The target is isoform ORF95.5 of the SOS operon TUM protein.

Target sequence: MKVNITLDKDQKIGQPVIDAFQCELTKRIQSVFPSTRVTVKKGSMTGVELMGFDKDSDREALDSILQEVWEDESWR

Starting nanobody, numbered sequentially rather than by an antibody scheme: QLQLVESGGGLVQAGGSLRLSCTASGSPLMMGWFRQGPGKEREFVAVIYVFGSLAYYVDSVKGRFTISRDNAKNTLYLQMNSLKSEDTAVYYCAAKGDEPDMKRYWGKGTRVTVSS

Backbone model:
Amino acid sequence: MKVNITLDKDQKIGQPVIDAFQCELTKRIQSVFPSTRVTVKKGSMTGVELMGFDKDSDREALDSILQEVWEDESWR
Amino acid sequence: QLQLVESGGGLVQAGGSLRLSCTASGSPLMMGWFRQGPGKEREFVAVIYVFGSLAYYVDSVKGRFTISRDNAKNTLYLQMNSLKSEDTAVYYCAAKGDEPDMKRYWGKGTRVTVSS
């Protein structure tokens, strides 16, 4: 399974922020989907690409993780 | 110090609409809204990520509220339609991902009152 996130290269987001987000997202996703590769990078198009998350329950779990990243007070 | 400045709160009749705005002094990865109704704890309303149009909502506002973001202006919007009296709250803009420690920053809030 792979999760590829591309940020707009023209958005002023620091690389240390990108690295921290990739690290935290990787930890949370791998707790549910072991061996998932998570990549967050800058590019010409923004987007989220998912490979191997074929079940509706897989997509629901990912959506829950992304909501928890926003809602949780206790990470980092 | 990321600064968040909200506007657009007010008094509105049930069934009406209101648009909230929040301008950020930086470029955070995530921006969103929480609200605190009378005698209640602060609750999640909506979040939008800087990448794509990826957004999430609490179930009670789905189909009625729309979150959006102008990344060039670092401005967050919440379009609130079909308002109900239970939507009465102080609405807080919040952001994460302006710094690598992922500290959450809060606005001072804007009051929304929905009269029946």

All structures and effects on binding described here are predicted by computation, and none has been measured.

## Trial 1: P100A

In the starting design, our first reference, binder Pro100 rests against target Pro16 and Val17, and its backbone hydrogen-bonds to target Arg76. P100A is predicted to diminish binding. Alanine only grazes Val17, and binder Met102 loses contact with target Ala20. Binder Glu99 gains a backbone hydrogen bond to target Gly14, but this apparently does not repay the lost packing.

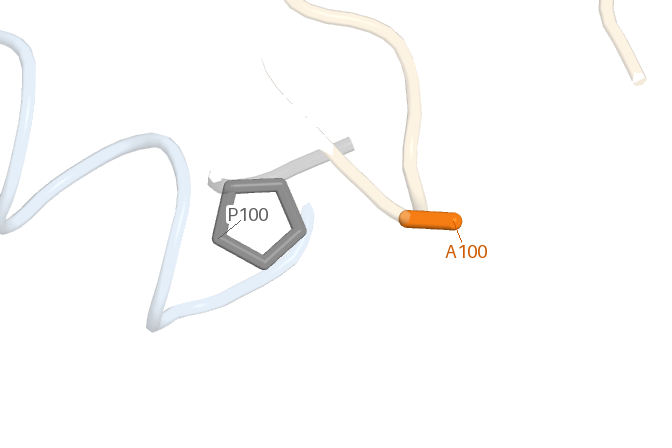
P100A, with the old binder laid onto the new pose, the old side chain gray and the new one orange; target residues, blue in other close-ups, are too distant to appear. Each close-up shows one of several predicted models, with close polar atoms joined by dashes; some don't hold up in repeat predictions, and the text doesn't count them.

## Trial 2: M30F

M30F puts a rigid ring where the binder's flexible Met30 meets Val69 and Trp70 on a target helix. The result is a predicted loss. Phe30 keeps both partners and reaches target Phe21, but binder Tyr49 loses Phe21 and binder Tyr56 loses target Leu66. The ring may win its new contact by crowding its neighbours.

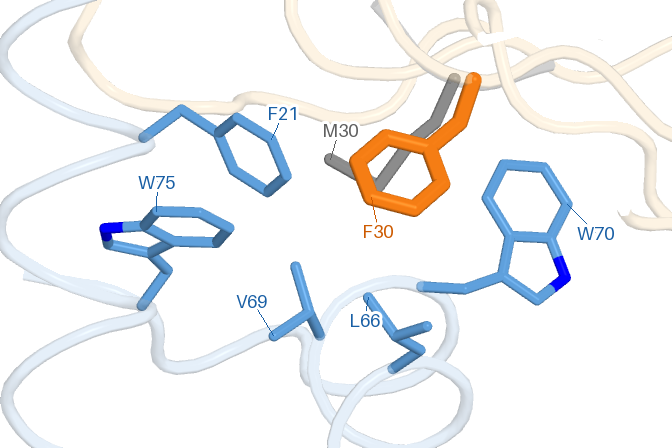
M30F among target Phe21, Leu66, Val69, Trp70 and Trp75.

## Trial 3: Y56N

Binder Tyr56 lies along helical target residues Asp63, Leu66 and Gln67, and hydrogen-bonds to Asp63. Y56N is predicted to diminish binding sharply. The variant cannot be placed reliably on the target, so its contacts are unknown. Asparagine can form hydrogen bonds, but is probably too short to cover the same stretch of helix.

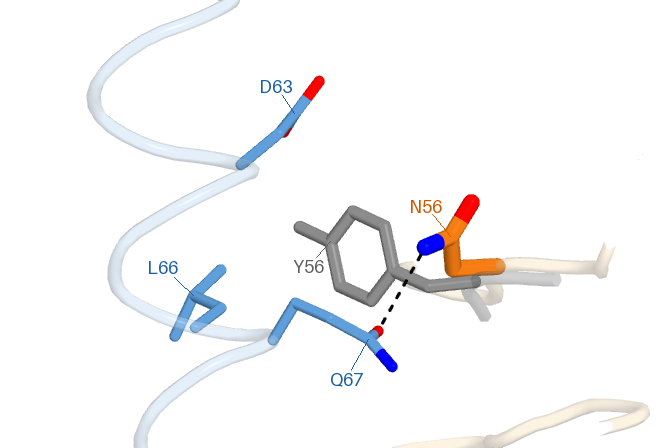
Y56N beside target Asp63, Leu66 and Gln67.

## Trial 4: Y49D

Y49D replaces a binder tyrosine that touches target Phe21 and Leu66 and hydrogen-bonds to the Leu66 backbone. A large predicted loss follows, with no dependable model of the complex. Aspartate removes the ring and would put a charge among hydrophobic side chains, where shedding its water is likely to be costly.

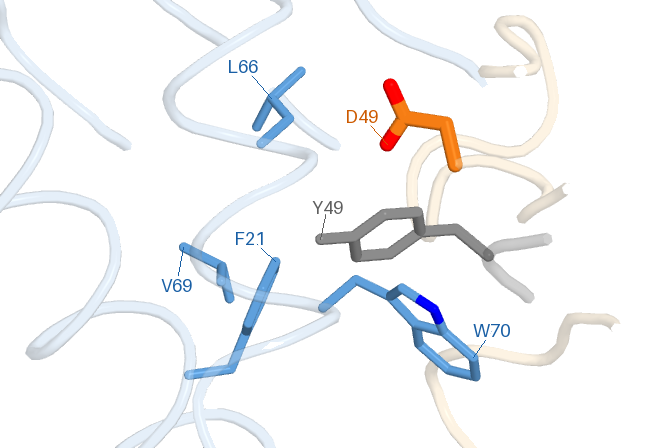
Y49D with target Phe21, Leu66, Val69 and Trp70.

## Trial 5: V50S

Binder Val50 sits against Gln11 and Ile13 in a target loop. V50S is predicted to boost binding, and this variant becomes the reference. Serine trades that packing for a hydrogen bond to Gln11, while binder Leu29 shifts from target Val17 to Leu7. A small hydroxyl-bearing side chain plausibly suits the glutamine amide better than a branched hydrocarbon does.

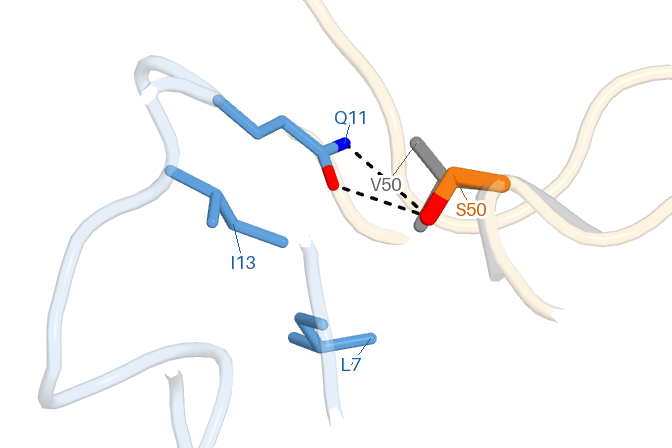
V50S near target Leu7, Gln11 and Ile13.

## Trial 6: S50Y

The binder's new Ser50 hydrogen-bonds to target Gln11, and S50Y moves its hydroxyl to the end of an aromatic ring. Predicted binding falls steeply. Tyr50 keeps the hydrogen bond and adds packing against target Gln11 and Ile13, so the contacts alone do not explain the loss. Serine outranks both valine and tyrosine, which suggests that room beside this loop is limited.

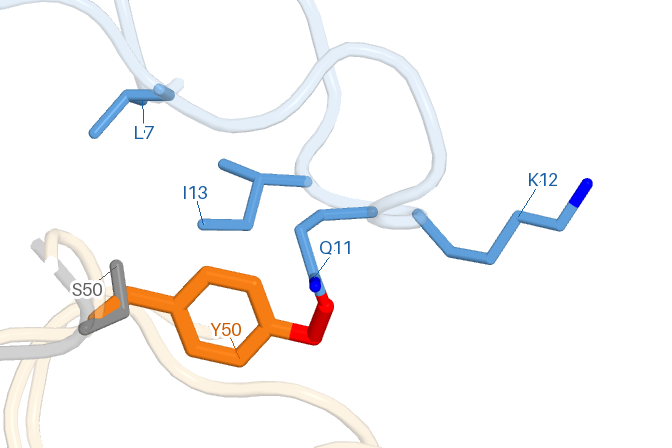
S50Y alongside target Leu7, Gln11, Lys12 and Ile13.

## Trial 7: F51L

Binder Phe51 nestles among Ile5, Leu7 and Val48 on the target's strands and Phe21 on a helix. F51L, which keeps the position hydrophobic, brings a large predicted loss. Leucine retains only Leu7 of those partners and picks up target Thr46, while binder Leu54 gains contact with target Leu66. The broad aromatic ring seems better able to span this hydrophobic patch.

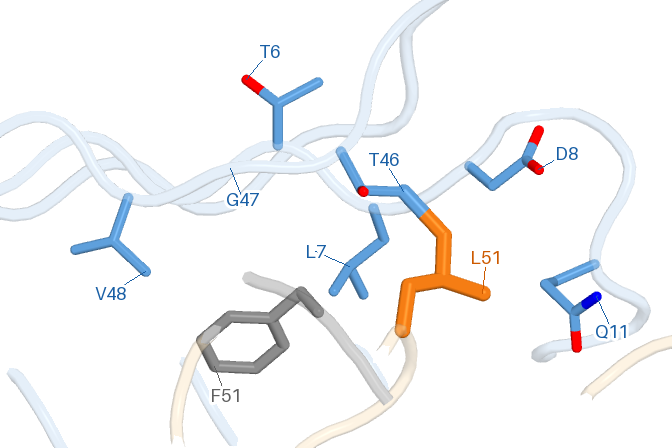
F51L with nearby target residues, including Leu7, Thr46 and Val48.

## Trial 8: Y56H/D98W/E99D

Y56H/D98W/E99D alters binder Tyr56, which contacts target Asp63, Leu66 and Gln67, along with Asp98 and Glu99, which only brush target Val17. Together the substitutions are predicted to diminish binding greatly, and no trustworthy bound arrangement emerges. Losing Tyr56 is a plausible cause given trial 3, but the three effects cannot be separated.

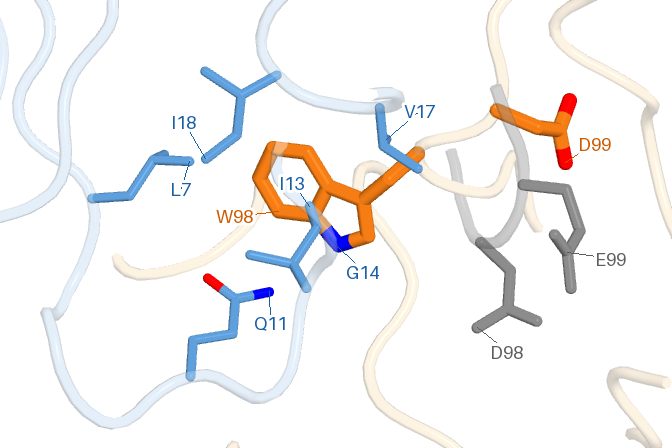
D98W and E99D, laid onto the earlier design's pose, near target Gln11, Ile13, Gly14 and Val17.

## Trial 9: V47T

Binder Val47 is one of several side chains gathered around target Trp70. V47T preserves its branched shape but exchanges a methyl group for a hydroxyl. The predicted loss is large, and the binder's placement becomes uncertain. Since size hardly changes, polarity is the likely problem: a hydroxyl buried against the tryptophan may find no hydrogen-bond partner.

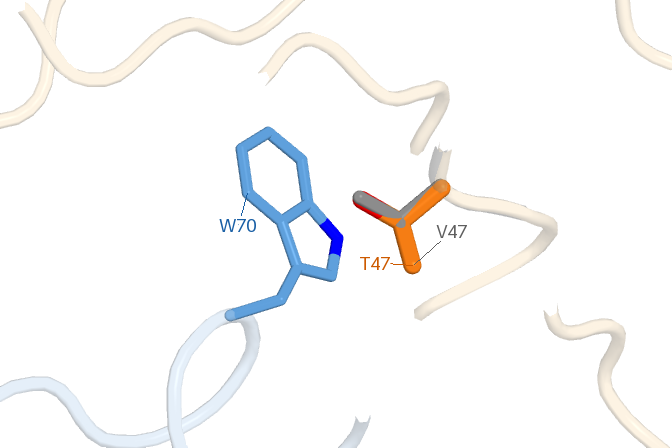
V47T, laid onto the earlier design's pose, next to target Trp70.

## Trial 10: P100S

P100S places a small polar residue where binder Pro100 meets target Pro16 and Val17. This substitution is predicted to diminish binding. Serine scarcely reaches Val17, and binder Met102 loses target Ala20 and Phe21, although new contacts form with target Gln11 and Lys12. As with alanine, removing the proline ring may loosen this loop's fit against the target helix.

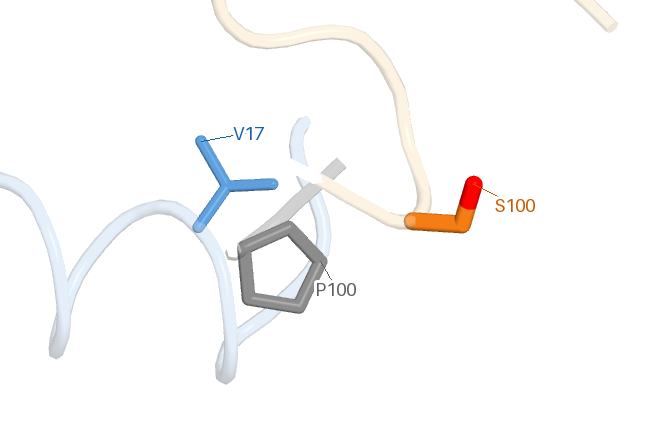
P100S near target Val17, with the old binder laid onto the new pose.

## Trial 11: Y49R

Binder Tyr49 still bridges target Phe21 and Leu66 and bonds to the Leu66 backbone. Y49R introduces a long, positively charged side chain. It gives a large predicted loss and leaves no reliable complex to inspect. With both aspartate and arginine faring poorly, the site appears to prefer an uncharged ring to a charge of either sign.

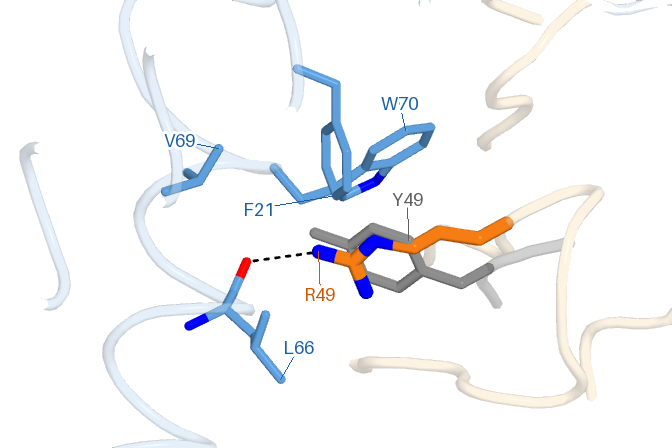
Y49R among target Phe21, Leu66, Val69 and Trp70.

## Trial 12: S53G/P100A/K103R

S53G/P100A/K103R changes binder Ser53 and Lys103, neither in lasting contact with the target, and Pro100, which leans on target Pro16 and Val17. The combination yields a predicted gain, and all three substitutions join V50S in the reference.

Gly53 makes no consistent contact, while Ala100 and Arg103 only skim target Val17 and Arg76, respectively. Elsewhere, binder Met102 loses target Ala20, the backbone of binder Pro28 bonds to target Gln11, and binder Glu99 meets target Lys12 and forms a backbone hydrogen bond with Gly14. A closer fit to that target loop may contribute, although P100S made some of these contacts without benefit. No single substitution can be credited, and P100A alone was unfavorable in the starting design.

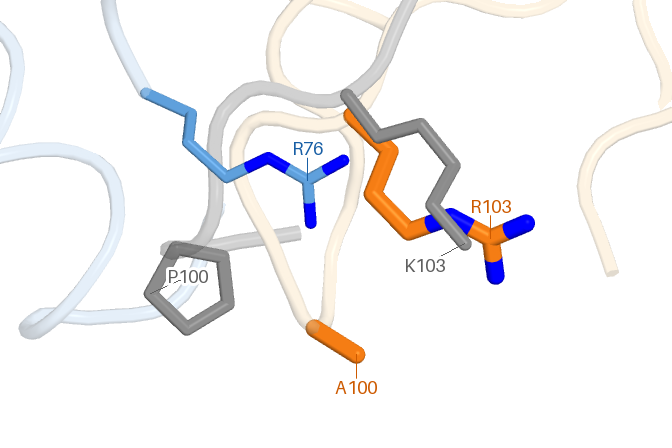
P100A and K103R with target Arg76, the old binder laid onto the new pose.

## Trial 13: Y49R

Y49R now recurs in the updated reference, where binder Tyr49 keeps its contacts with target Phe21 and Leu66. Once more it is predicted to diminish binding severely, and the bound geometry is unresolved. The changes elsewhere seem not to have eased the dependence on this tyrosine.

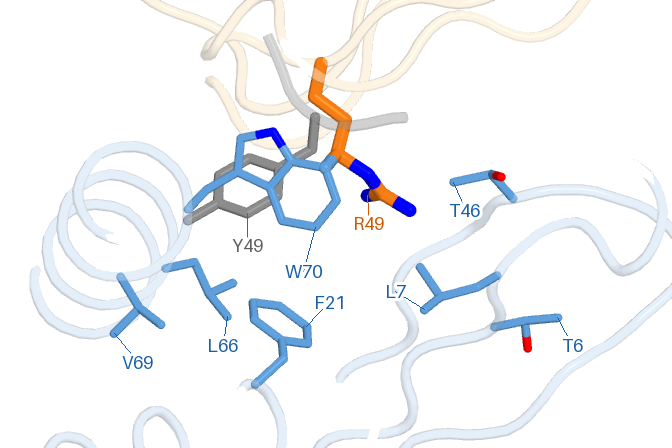
Y49R with surrounding target residues, including Leu7, Phe21, Leu66 and Trp70.

## Trial 14: R103S

Binder Arg103 makes only glancing contact with Arg76, the last residue of the target. Shortening it through R103S is predicted to boost binding, and the variant becomes the reference. Ser103 hydrogen-bonds to Arg76, binder Met102 regains target Ala20, and binder Arg104 settles against target Trp70. Serine probably helps by giving Arg76 a neutral hydrogen-bond acceptor in place of a nearby positive charge.

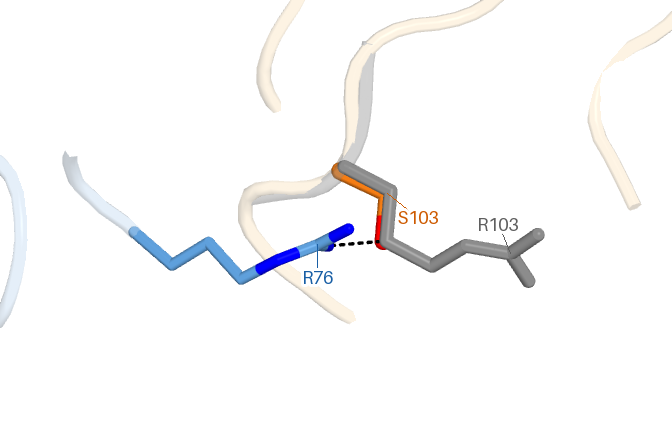
R103S beside target Arg76.

## Trial 15: R104F

Binder Arg104 forms a salt bridge with target Glu73, lies against Trp70 and hydrogen-bonds to the Trp70 backbone. With R104F comes a large predicted loss, and the model is too uncertain to assign new contacts. Phenylalanine could in principle pack against tryptophan, but it can make neither polar interaction, which is the likely cost.

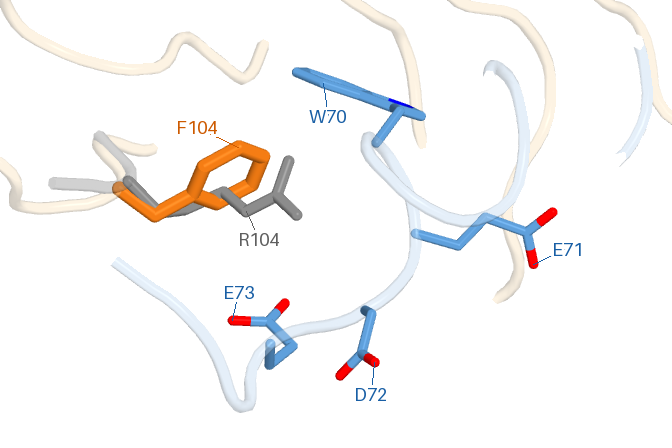
R104F, laid onto the earlier design's pose, with target Trp70, Glu71, Asp72 and Glu73.

## Trial 16: E99D

Binder Glu99 touches target Lys12, and its backbone hydrogen-bonds to that of target Gly14. E99D shortens the side chain while keeping its charge. Predicted binding is essentially unchanged, so the reference keeps Glu99. Aspartate preserves both interactions, presumably because a bond between backbones depends little on side-chain length.

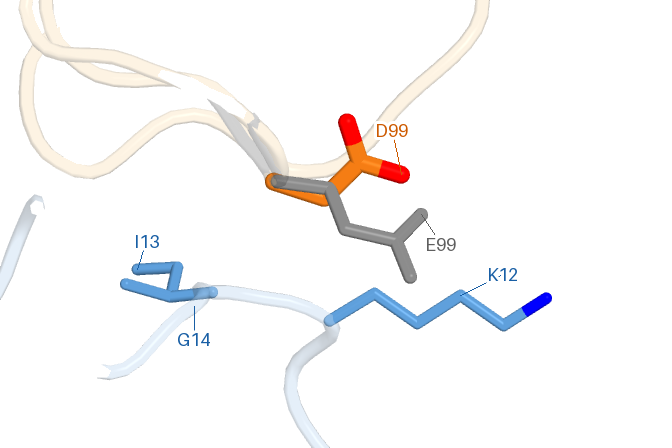
E99D next to target Lys12, Ile13 and Gly14.

## Trial 17: L29W/V47I/Y49L

L29W/V47I/Y49L reshapes three binder side chains: Leu29 contacts target Leu7, Ile13 and Phe21, Val47 contacts target Trp70, and Tyr49 contacts target Phe21 and Leu66. The outcome is a large predicted loss, without a credible bound structure. The bulkier Trp29 and Ile47 may crowd the interface, and Leu49 lacks the tyrosine's ring and hydroxyl, but their individual roles cannot be told apart.

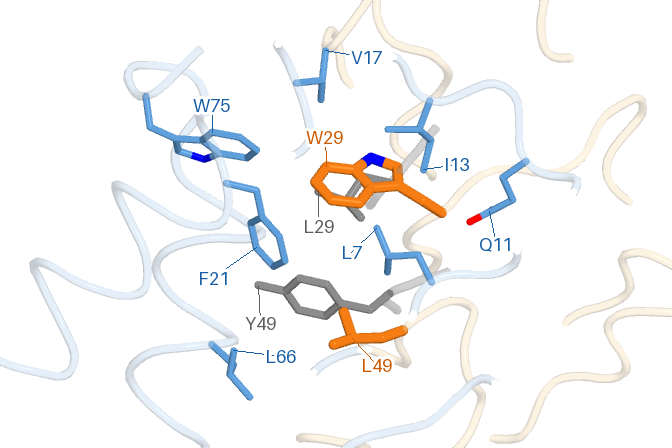
L29W and Y49L amid target residues including Leu7, Ile13, Phe21 and Leu66.

## The resulting design

The best design is the reference from trial 14. It carries V50S/S53G/P100A/K103S relative to the start, with a large predicted gain in binding and a confidently modelled interface.

Final sequence: QLQLVESGGGLVQAGGSLRLSCTASGSPLMMGWFRQGPGKEREFVAVIYSFGGLAYYVDSVKGRFTISRDNAKNTLYLQMNSLKSEDTAVYYCAAKGDEADMSRYWGKGTRVTVSS

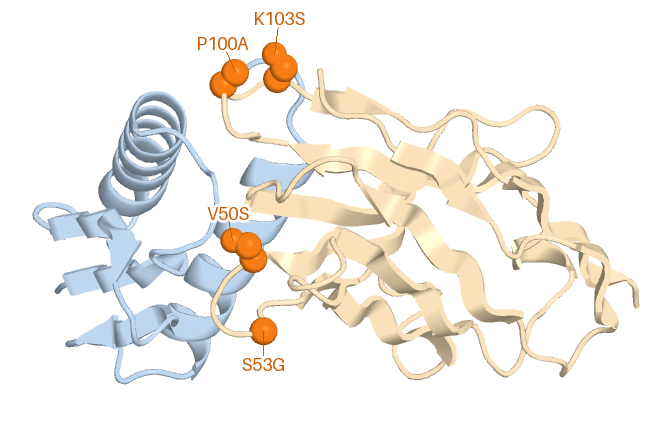
The whole final complex, with the target pale blue, the binder pale orange and the side chains that differ from the start as orange spheres.

## What this target wants from a binder

The predictions favor an aromatic, hydrophobic core. Binder Phe51 spans target Ile5, Leu7, Phe21 and Val48, binder Tyr49 bridges target Phe21 and Leu66, and binder Tyr56 covers the target helix around Asp63. Target Trp70 is best served by a nonpolar neighbour at binder position 47, where valine sits alongside Met30, Phe34 and Phe44. Binder Leu29 and Met102 add hydrophobic contacts, though neither is tested alone.

Around that core, the predictions favor well-matched polar side chains: serine at binder position 50 for target Gln11, serine at 103 for target Arg76, and arginine at 104 for target Glu73 and the Trp70 backbone. Binder position 99 accepts either acidic residue, while alanine at 100 appears in an improved design only in combination with other substitutions.

The changes to avoid, by these predictions, are a charge at binder position 49, a hydroxyl at 47, smaller replacements for the rings at 51 and 56, and aromatic bulk at 30, 50 or 104.